User: The target is a DUF2187 domain-containing protein from Bacillales.

Target sequence: MSSYQDFLREKQRIDEYVKNGYKITAVVGTLDGDSVELEKENTGEKQSILLRNADARKYITTLLIKRQLQKQ

Starting antibody Fv, numbered sequentially along each chain: VH: EVQLVQSGAEVKKPGASVKVSCKASGYTFTSYSMHWVRQAPGQGLEWIGYISPYRGKATYRRKFQGRVTMTADTSTSTVYMELSSLRSEDTAVYYCARGLKTGSPGLFLYWGQGTLVTVSS VL: DVQVTQSPSSLSASVGDRVTITCRSSQSLLHLTGVNFLSWYLHKPGKAPQLLIYEASKRASGVPDRFSGSGSGTDFTLTISSLQPEDFATYYCQQYYDEPFTFGQGTKVEIK

Computed backbone of the complex, before any changes:
């Protein structure tokens, strides 16, 4: 249950950036989790967030796959 | 255009080592993992492991640990897979395949052309 | 390790036939997000594998709409609605939920 709440929190953070026009530009593995780098498409503004929850990291995977396949 | 170009076919004797290269182009090399998958004659596809070129971290399937080494050369955008103590059952076509961003599971949109490694006594 | 098993191992079919291939996983591939971490590949002799389906049911770009995937959890299906001459190949399901990433044993589709 607390792990599910952590997932929801981290997913909501990702979703808010995507809603505000950011796209994921990189995912960098660290000792503490995955550092997700984002860039706002219309301004180039860069942000990063740290994901510690394993399920949130799988959620990121689904977004990366969607972006990678949309280029075709 | 993403391209993965592998080194040519190899013929080896049991107990030897082989080193297969995979040169990447058309994308930011250090941003994506590189996986290796093989297919022995008459068999299905078998995942070997991957390397993240950022920092050079590699993960190997347990059955290959101790015999496989993956390395990356960022200056040439090339990954290498070396398999040692070769046996006849290592005869296979070896593919490199680009994964997703670091820390991502294995889904392979781009593949190299394959490298036949034949191990014969 | 998560294992995936395909059925049948091989089949023969005519151009225009509907072909169905099944894949069963030893563990659920359904994630909390509602996404299934299952893919399908096509592999022709002398060629690299080609991604057909990801997330159990989504077609990769450039894949004809006669290919469809369905299923959830442990049971998945690839369907070719009207088999074409170029569809002669071996088809693999693959789970990408957990390492080691594993492929089914393959289904060889032969066209008569």
């Amino acid at each position: 249950m607390s792990s599910y709440q952590d997932f929801l929190r981290e997913k909501q953070r990702i979703d808010e950036y995507v809603k505000n026009g950011y796209k994921i530009t990189a995912v960098v593995g660290t000792l503490d989790g995955d550092s997700v780098e984002l860039e706002k498409e219309n301004t180039g503004e860069k942000q990063s967030i740290l994901l510690r929850n394993a399920d949130a990291r799988k959620y990121i995977t689904t977004l990366l796959i969607k972006r990678q396949l949309q280029k075709q | 255009e993403v391209q993965l170009v592998q080194s040519g076919a190899e013929v080896k004797k049991p107990g030897a080592s082989v080193k297969v290269s995979c040169k990447a182009s058309g994308y930011t090399f250090t941003s994506y993992s590189m996986h290796w998958v093989r297919q022995a004659p008459g068999q299905g596809l078998e995942w070997i492991g991957y390397i993240s070129p950022y920092r050079g971290k590699a993960t190997y399937r347990r059955k290959f640990q101790g015999r496989v080494t993956m390395t990356a050369d960022t200056s040439t955008s090339t990954v290498y897979m070396e398999l040692s103590s070769l046996r006849s059952e290592d005869t296979a076509v070896y593919y490199c395949a680009r994964g997703l961003k670091t820390g991502s599971p294995g889904l392979f949109l781009y593949w190299g052309q394959g490298t036949l490694v034949t191990v014969s006594s | 390790d998560v294992q995936v098993t395909q059925s049948p191992s091989s089949l023969s079919a005519s151009v225009g036939d509907r072909v169905t291939i099944t894949c069963r996983s030893s563990q659920s591939l359904l994630h909390l997000t509602g996404v299934n971490f299952l893919s399908w590949y096509l592999h022709k002799p002398g060629k690299a594998p080609q991604l057909l389906i990801y997330e159990a049911s989504k077609r990769a770009s450039g894949v004809p709409d006669r290919f469809s995937g369905s299923g959830s959890g442990t049971d998945f299906t690839l369907t070719i609605s009207s088999l074409q001459p170029e569809d002669f190949a071996t088809y693999y399901c693959q789970q990408y939920y957990d390492e080691p990433f594993t492929f089914g044993q393959g289904t060889k589709v032969e066209i008569k």

Expert: Every structure and binding outcome here is a computed prediction, with nothing measured.

User: Light-chain L32 touches target Y4, F7 and D55. How does L32Y look for binding?

Expert: Unremarkable, with predicted binding unchanged. Tyrosine covers the same residues, apparently no better than leucine, so the starting design remains the current lead.

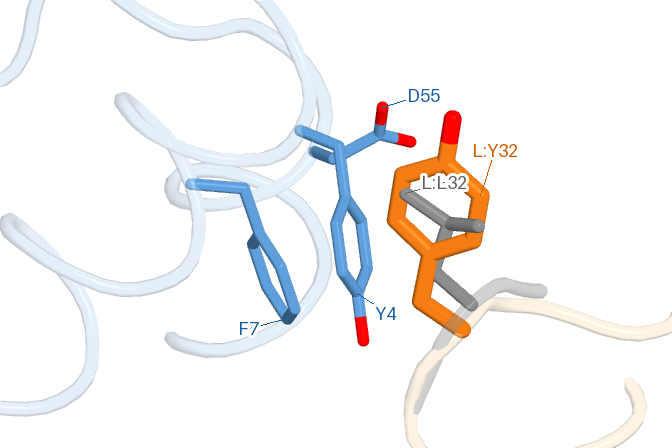
Light-chain L32Y, with the old side chain gray, the new one orange, and target Y4, F7 and D55 blue. Only one of the repeated predictions is pictured each time, with dashes for its possible hydrogen bonds; the discussion ignores those that don't recur across predictions.

User: Heavy-chain Y32 grazes target Q68, while heavy-chain K101 touches target A26 and L64 and hydrogen-bonds to T25's backbone. Should I expect Y32S plus K101R to boost binding?

Expert: No, expect a decline. The mutant cannot be placed reliably on the target, so contacts offer no explanation.

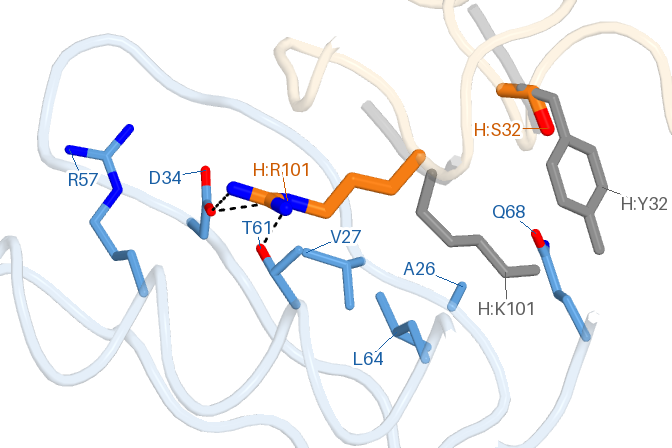
Heavy-chain K101R and Y32S with target A26, L64 and Q68.

User: Light-chain V35 touches target T62. Would ordering V35L with heavy-chain K101L give me a better binder?

Expert: Yes, a far better predicted binder, which becomes the current lead. Light-chain L35 still meets target T62. Heavy-chain L101 gives up lysine's hydrogen bond and nestles against target I24, T25, A26 and L64. That largely nonpolar patch plausibly prefers leucine to a charged residue, though either substitution could contribute.

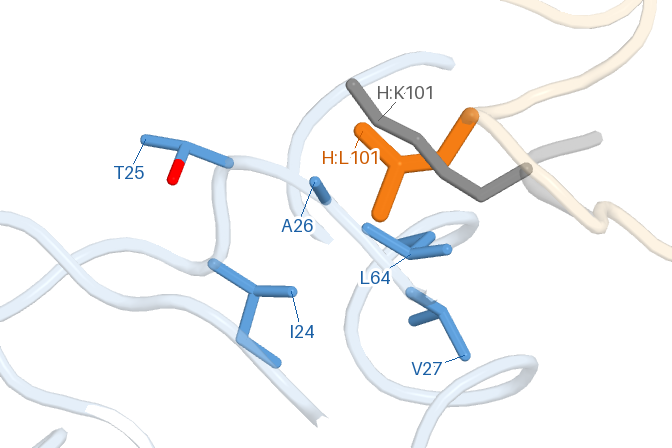
Heavy-chain K101L with target I24, T25, A26 and L64.

User: Light-chain Y97 rests against target K58. How should Y97W, together with light-chain L32Y, rank against the current lead?

Expert: Above it in predicted binding, so both carry forward. Each residue keeps its partners. Since L32Y alone is neutral in the starting design, tryptophan probably supplies the gain, offering a broader face to the lysine's hydrocarbon stem.

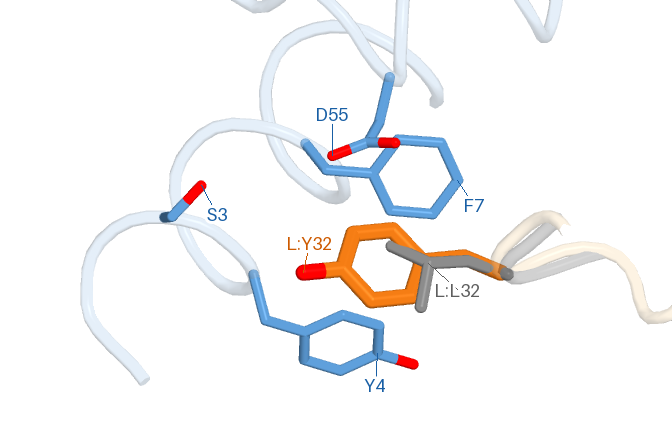
Light-chain L32Y with target S3, Y4, F7 and D55.

User: Heavy-chain Y54 touches target A26 and hydrogen-bonds to target E37, which salt-bridges to heavy-chain R55. With Y54K and R55I, does the binder hold on any differently?

Expert: Not really; the modelled hold is the same, and neither is kept. Lysine takes over the salt bridge and isoleucine meets target V28, perhaps an even trade.

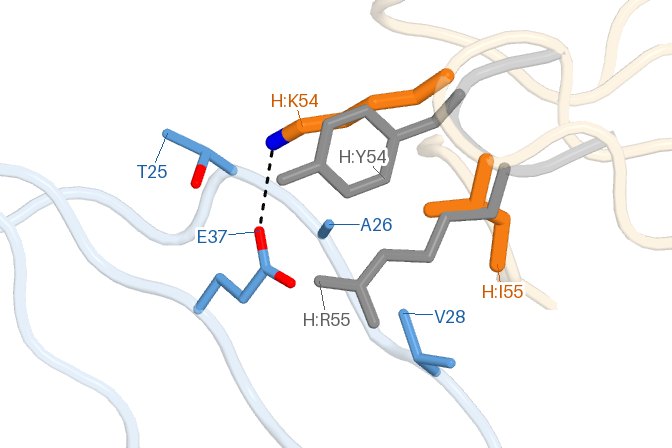
Heavy-chain Y54K and R55I with target A26, V28 and E37.

User: Heavy-chain P105 touches target T61, and light-chain Y32 covers target Y4, F7 and D55. Rate P105V plus Y32L: helps, hurts, or neutral?

Expert: Neutral in the prediction, so the current lead stands. Leucine keeps tyrosine's partners, and valine only brushes target T61 and L64, apparently adding little.

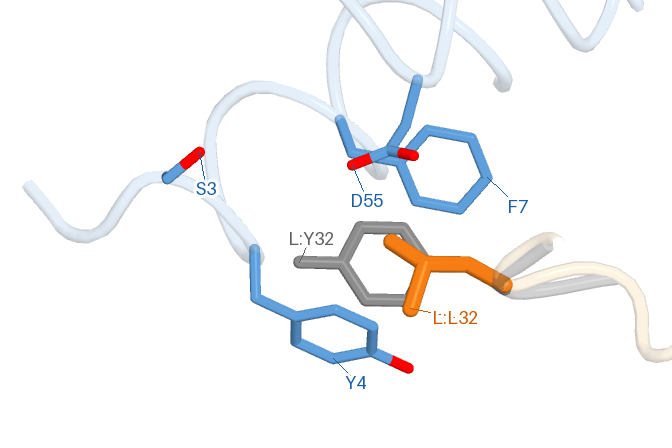
Light-chain Y32L with target Y4, F7 and D55.

User: Light-chain W97 lies against target K58. How does W97D look alongside heavy-chain P105V?

Expert: Very poor; predicted binding deteriorates sharply. Valine touches target T61, and aspartate salt-bridges to target K58. The previous mutant tolerates P105V, so W97D is the likelier cause: a charge pair seems a poor replacement for aromatic packing here.

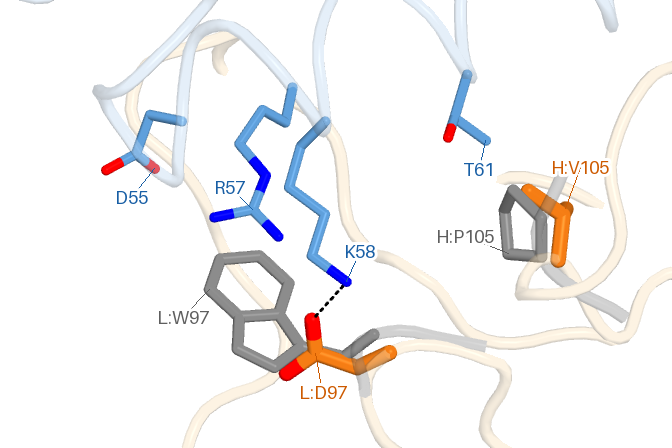
Light-chain W97D and heavy-chain P105V with target K58 and T61.

User: Heavy-chain L100 contacts target I65 and Q68, and light-chain framework residue Y54 touches target I65, L69 and Q70. Should I expect L100Y plus Y54Q to boost binding?

Expert: No, expect a steep decline. No dependable bound arrangement emerges, so disrupted packing along this target helix is only a guess.

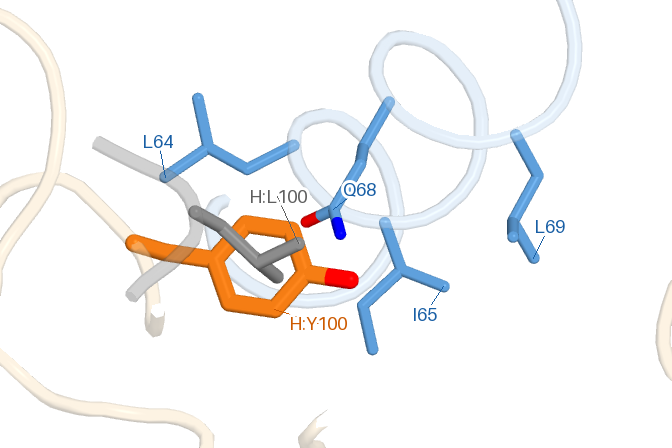
Heavy-chain L100Y with target L64, I65, Q68 and L69.

User: Heavy-chain G103's backbone hydrogen-bonds to target R57, and light-chain K58 skims target Q70. Would G103Y with K58H give me a better binder?

Expert: No, an equivalent one is predicted, and neither is kept. Histidine stays peripheral, while tyrosine reaches target V27, R57, I60 and L64 and hydrogen-bonds to T61. Losing glycine's flexibility and backbone bond may offset those additions.

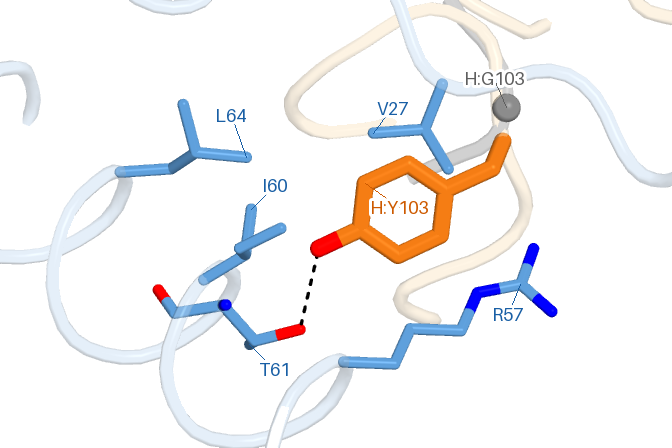
Heavy-chain G103Y with target V27, R57, I60, T61 and L64.

User: Heavy-chain P105, in CDR-H3, touches only target T61. How should P105F rank against the current lead?

Expert: Above it, by prediction, making this mutant the current lead. Phenylalanine spans target V27, R57, I60, T61 and L64, and the backbone bond to target R57 shifts from heavy-chain G103 to S104. The ring probably fills a hydrophobic patch between strand and helix that proline and valine are too small to cover.

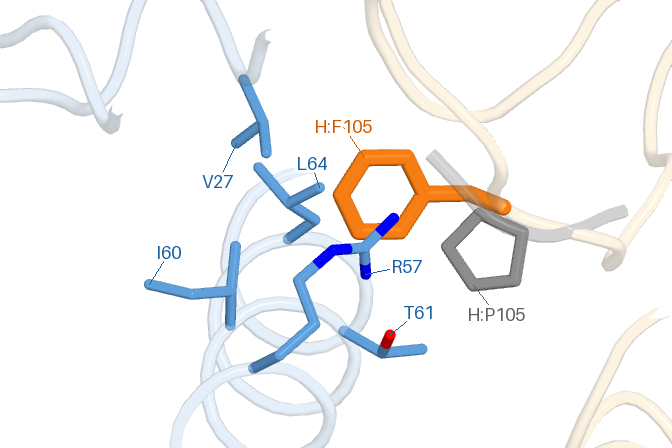
Heavy-chain P105F with target V27, R57, I60, T61 and L64.

User: Light-chain T33 touches target Y59, while light-chain S61 has no stable partner. With T33R and S61P, does the binder hold on any differently?

Expert: Yes, its predicted hold weakens. Proline meets target L69, and arginine lies against target Y59 and K11. Repulsion from that lysine may contribute, as may a lost hydrogen bond between light-chain E55 and target Q70.

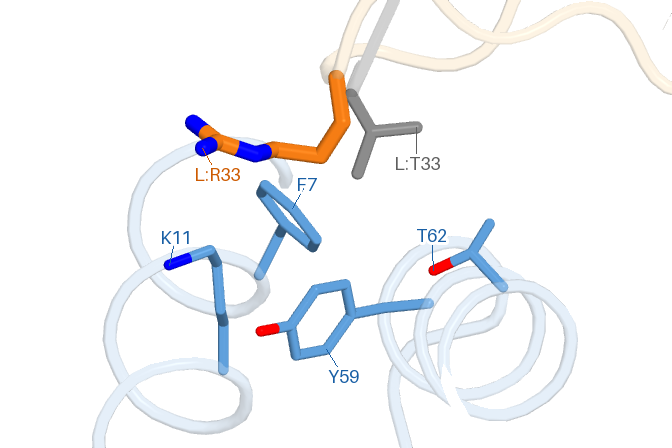
Light-chain T33R with target F7, K11 and Y59.

User: Heavy-chain Y54 contacts target A26, V28 and E37, and light-chain F37 covers target K58, T61 and T62. Does Y54A plus F37D help, hurt, or do neither?

Expert: It hurts predicted binding badly. Alanine loses contact, and aspartate makes only a salt bridge to target K58. Both rings are gone, but an earlier mutant tolerates replacing heavy-chain Y54, which casts more suspicion on F37D.

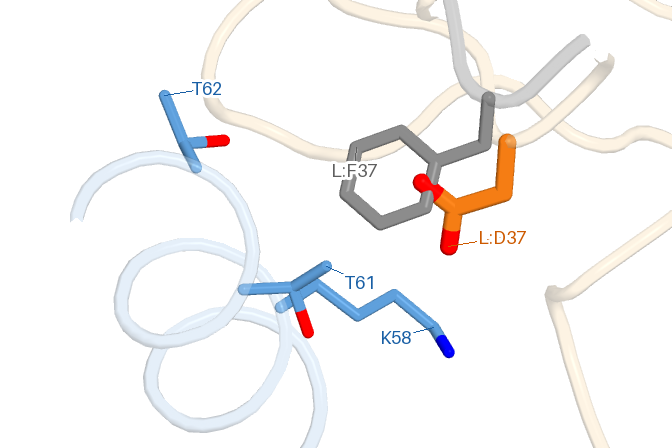
Light-chain F37D with target K58, T61 and T62.

User: Heavy-chain F105 fills the patch around target I60, and light-chain E55 touches target I65 and hydrogen-bonds to Q70. How does F105Y with E55D look?

Expert: Poor; modelled binding deteriorates. Tyrosine keeps most of the patch but loses target R57, while the shorter aspartate loses both partners. Either a hydroxyl in nonpolar surroundings or the reduced reach could be responsible.

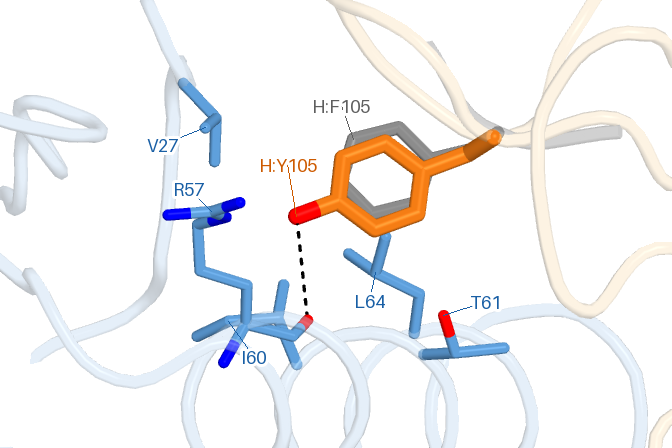
Heavy-chain F105Y with target V27, R57, I60, T61 and L64.

User: Light-chain H31 contacts target F7, D55, K58 and Y59, and light-chain Y96 touches target T61 and I65. Should I expect H31Y plus Y96S to boost binding?

Expert: No, expect a large decline. The new tyrosine keeps histidine's partners and adds a hydrogen bond, but serine loses touch with the target. Lost aromatic packing is a plausible cause, though crowding by H31Y is also possible.

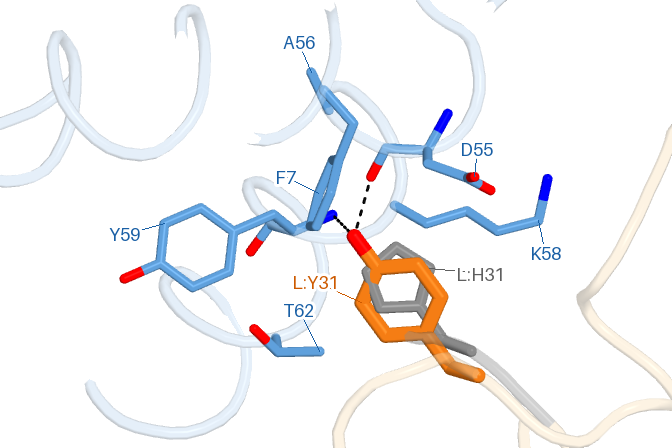
Light-chain H31Y with target F7, D55, K58 and Y59.

User: Heavy-chain R98 only grazes target Q68. Would ordering R98G give me a better binder?

Expert: No, a worse one is predicted. Glycine makes no lasting contact, and heavy-chain L100 loses its backbone bond to target Q68, although other bonds form. Contacts explain this poorly; arginine may support the shape of CDR-H3.

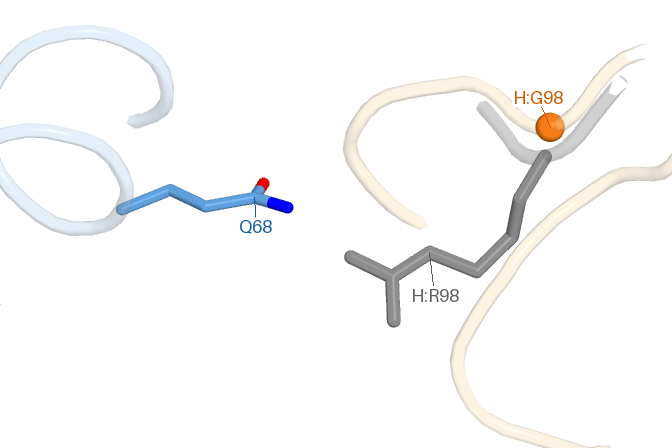
Heavy-chain R98G with target Q68.

User: Light-chain F37 lies across target K58, T61 and T62, and light-chain K58 brushes target Q70. How should light-chain F37N plus K58G rank against the current lead?

Expert: Below it in predicted binding. Asparagine scarcely reaches target K58, and glycine has no partner. This again suggests the phenylalanine ring matters, although glycine could also loosen CDR-L2.

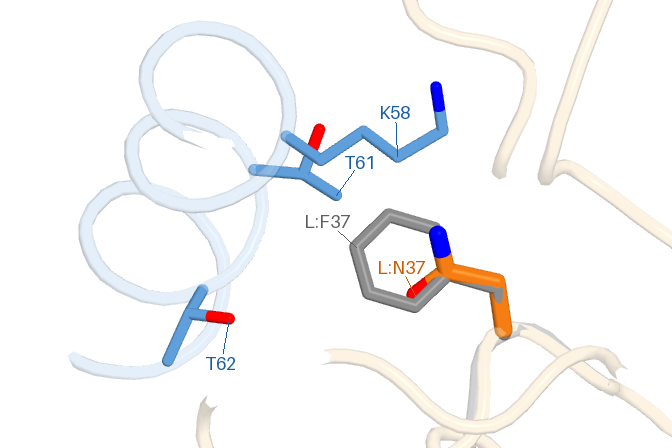
Light-chain F37N with target K58, T61 and T62.

User: Light-chain T33 sits against target Y59. If we swap in T33L, does the binder hold on any differently?

Expert: Not really; the expected hold is the same, so threonine stays. Leucine additionally reaches target F7 and K11, and the contacts do not explain why this brings no gain.

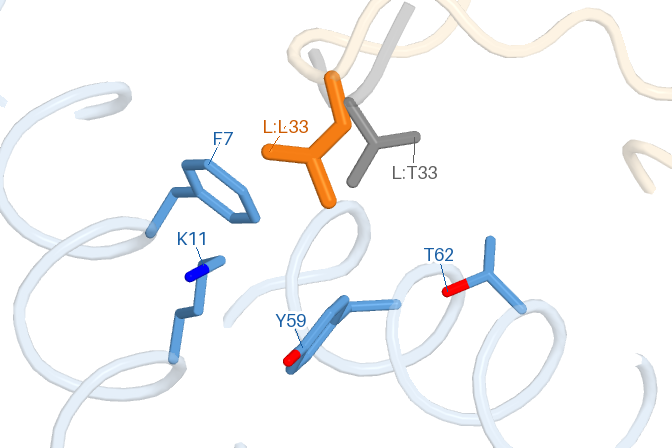
Light-chain T33L with target F7, K11 and Y59.

User: Light-chain W97 leans on target K58. Rate W97R: helps, hurts, or neutral?

Expert: It hurts, by prediction. Arginine still touches target K58 but brings a like charge close. Since the aspartate mutant also fares badly, this position probably needs an uncharged aromatic face.

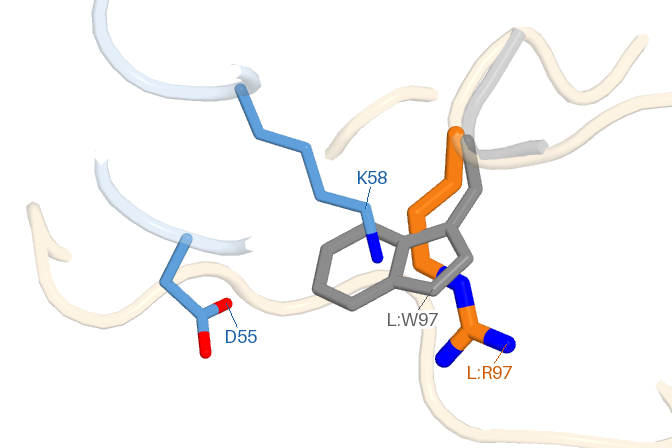
Light-chain W97R with target D55 and K58.

User: Which design is best overall?

Expert: The current lead, predicted to bind far better than the start, carries heavy-chain K101L and P105F with light-chain L32Y, V35L and Y97W.

Its sequence: VH: EVQLVQSGAEVKKPGASVKVSCKASGYTFTSYSMHWVRQAPGQGLEWIGYISPYRGKATYRRKFQGRVTMTADTSTSTVYMELSSLRSEDTAVYYCARGLLTGSFGLFLYWGQGTLVTVSS VL: DVQVTQSPSSLSASVGDRVTITCRSSQSLLHYTGLNFLSWYLHKPGKAPQLLIYEASKRASGVPDRFSGSGSGTDFTLTISSLQPEDFATYYCQQYWDEPFTFGQGTKVEIK

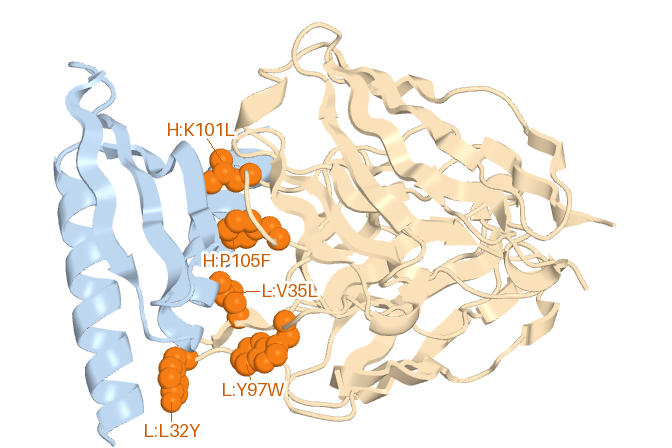
The whole final complex, with the target pale blue, the binder pale orange, and side chains differing from the start as orange spheres.

User: What does this target want from a binder?

Expert: The predictions favor hydrophobic CDR-H3 residues where the target's strand meets its helix: heavy-chain L101 against target I24, A26 and L64, and heavy-chain F105 against target V27, I60 and L64. They also favor aromatics along that helix, with light-chain W97 and F37 around target K58, and light-chain Y96 and Y54 joining heavy-chain L100 around target I65. Apart from heavy-chain F105 and light-chain W97, these preferences rest on paired substitutions.

Light-chain position 32 accepts leucine or tyrosine, and position 33 threonine or leucine. For predicted binding, keep heavy-chain R98, avoid trading the light-chain rings along the helix for small polar residues, even to gain a salt bridge, and avoid positive charges beside target K58 and probably K11.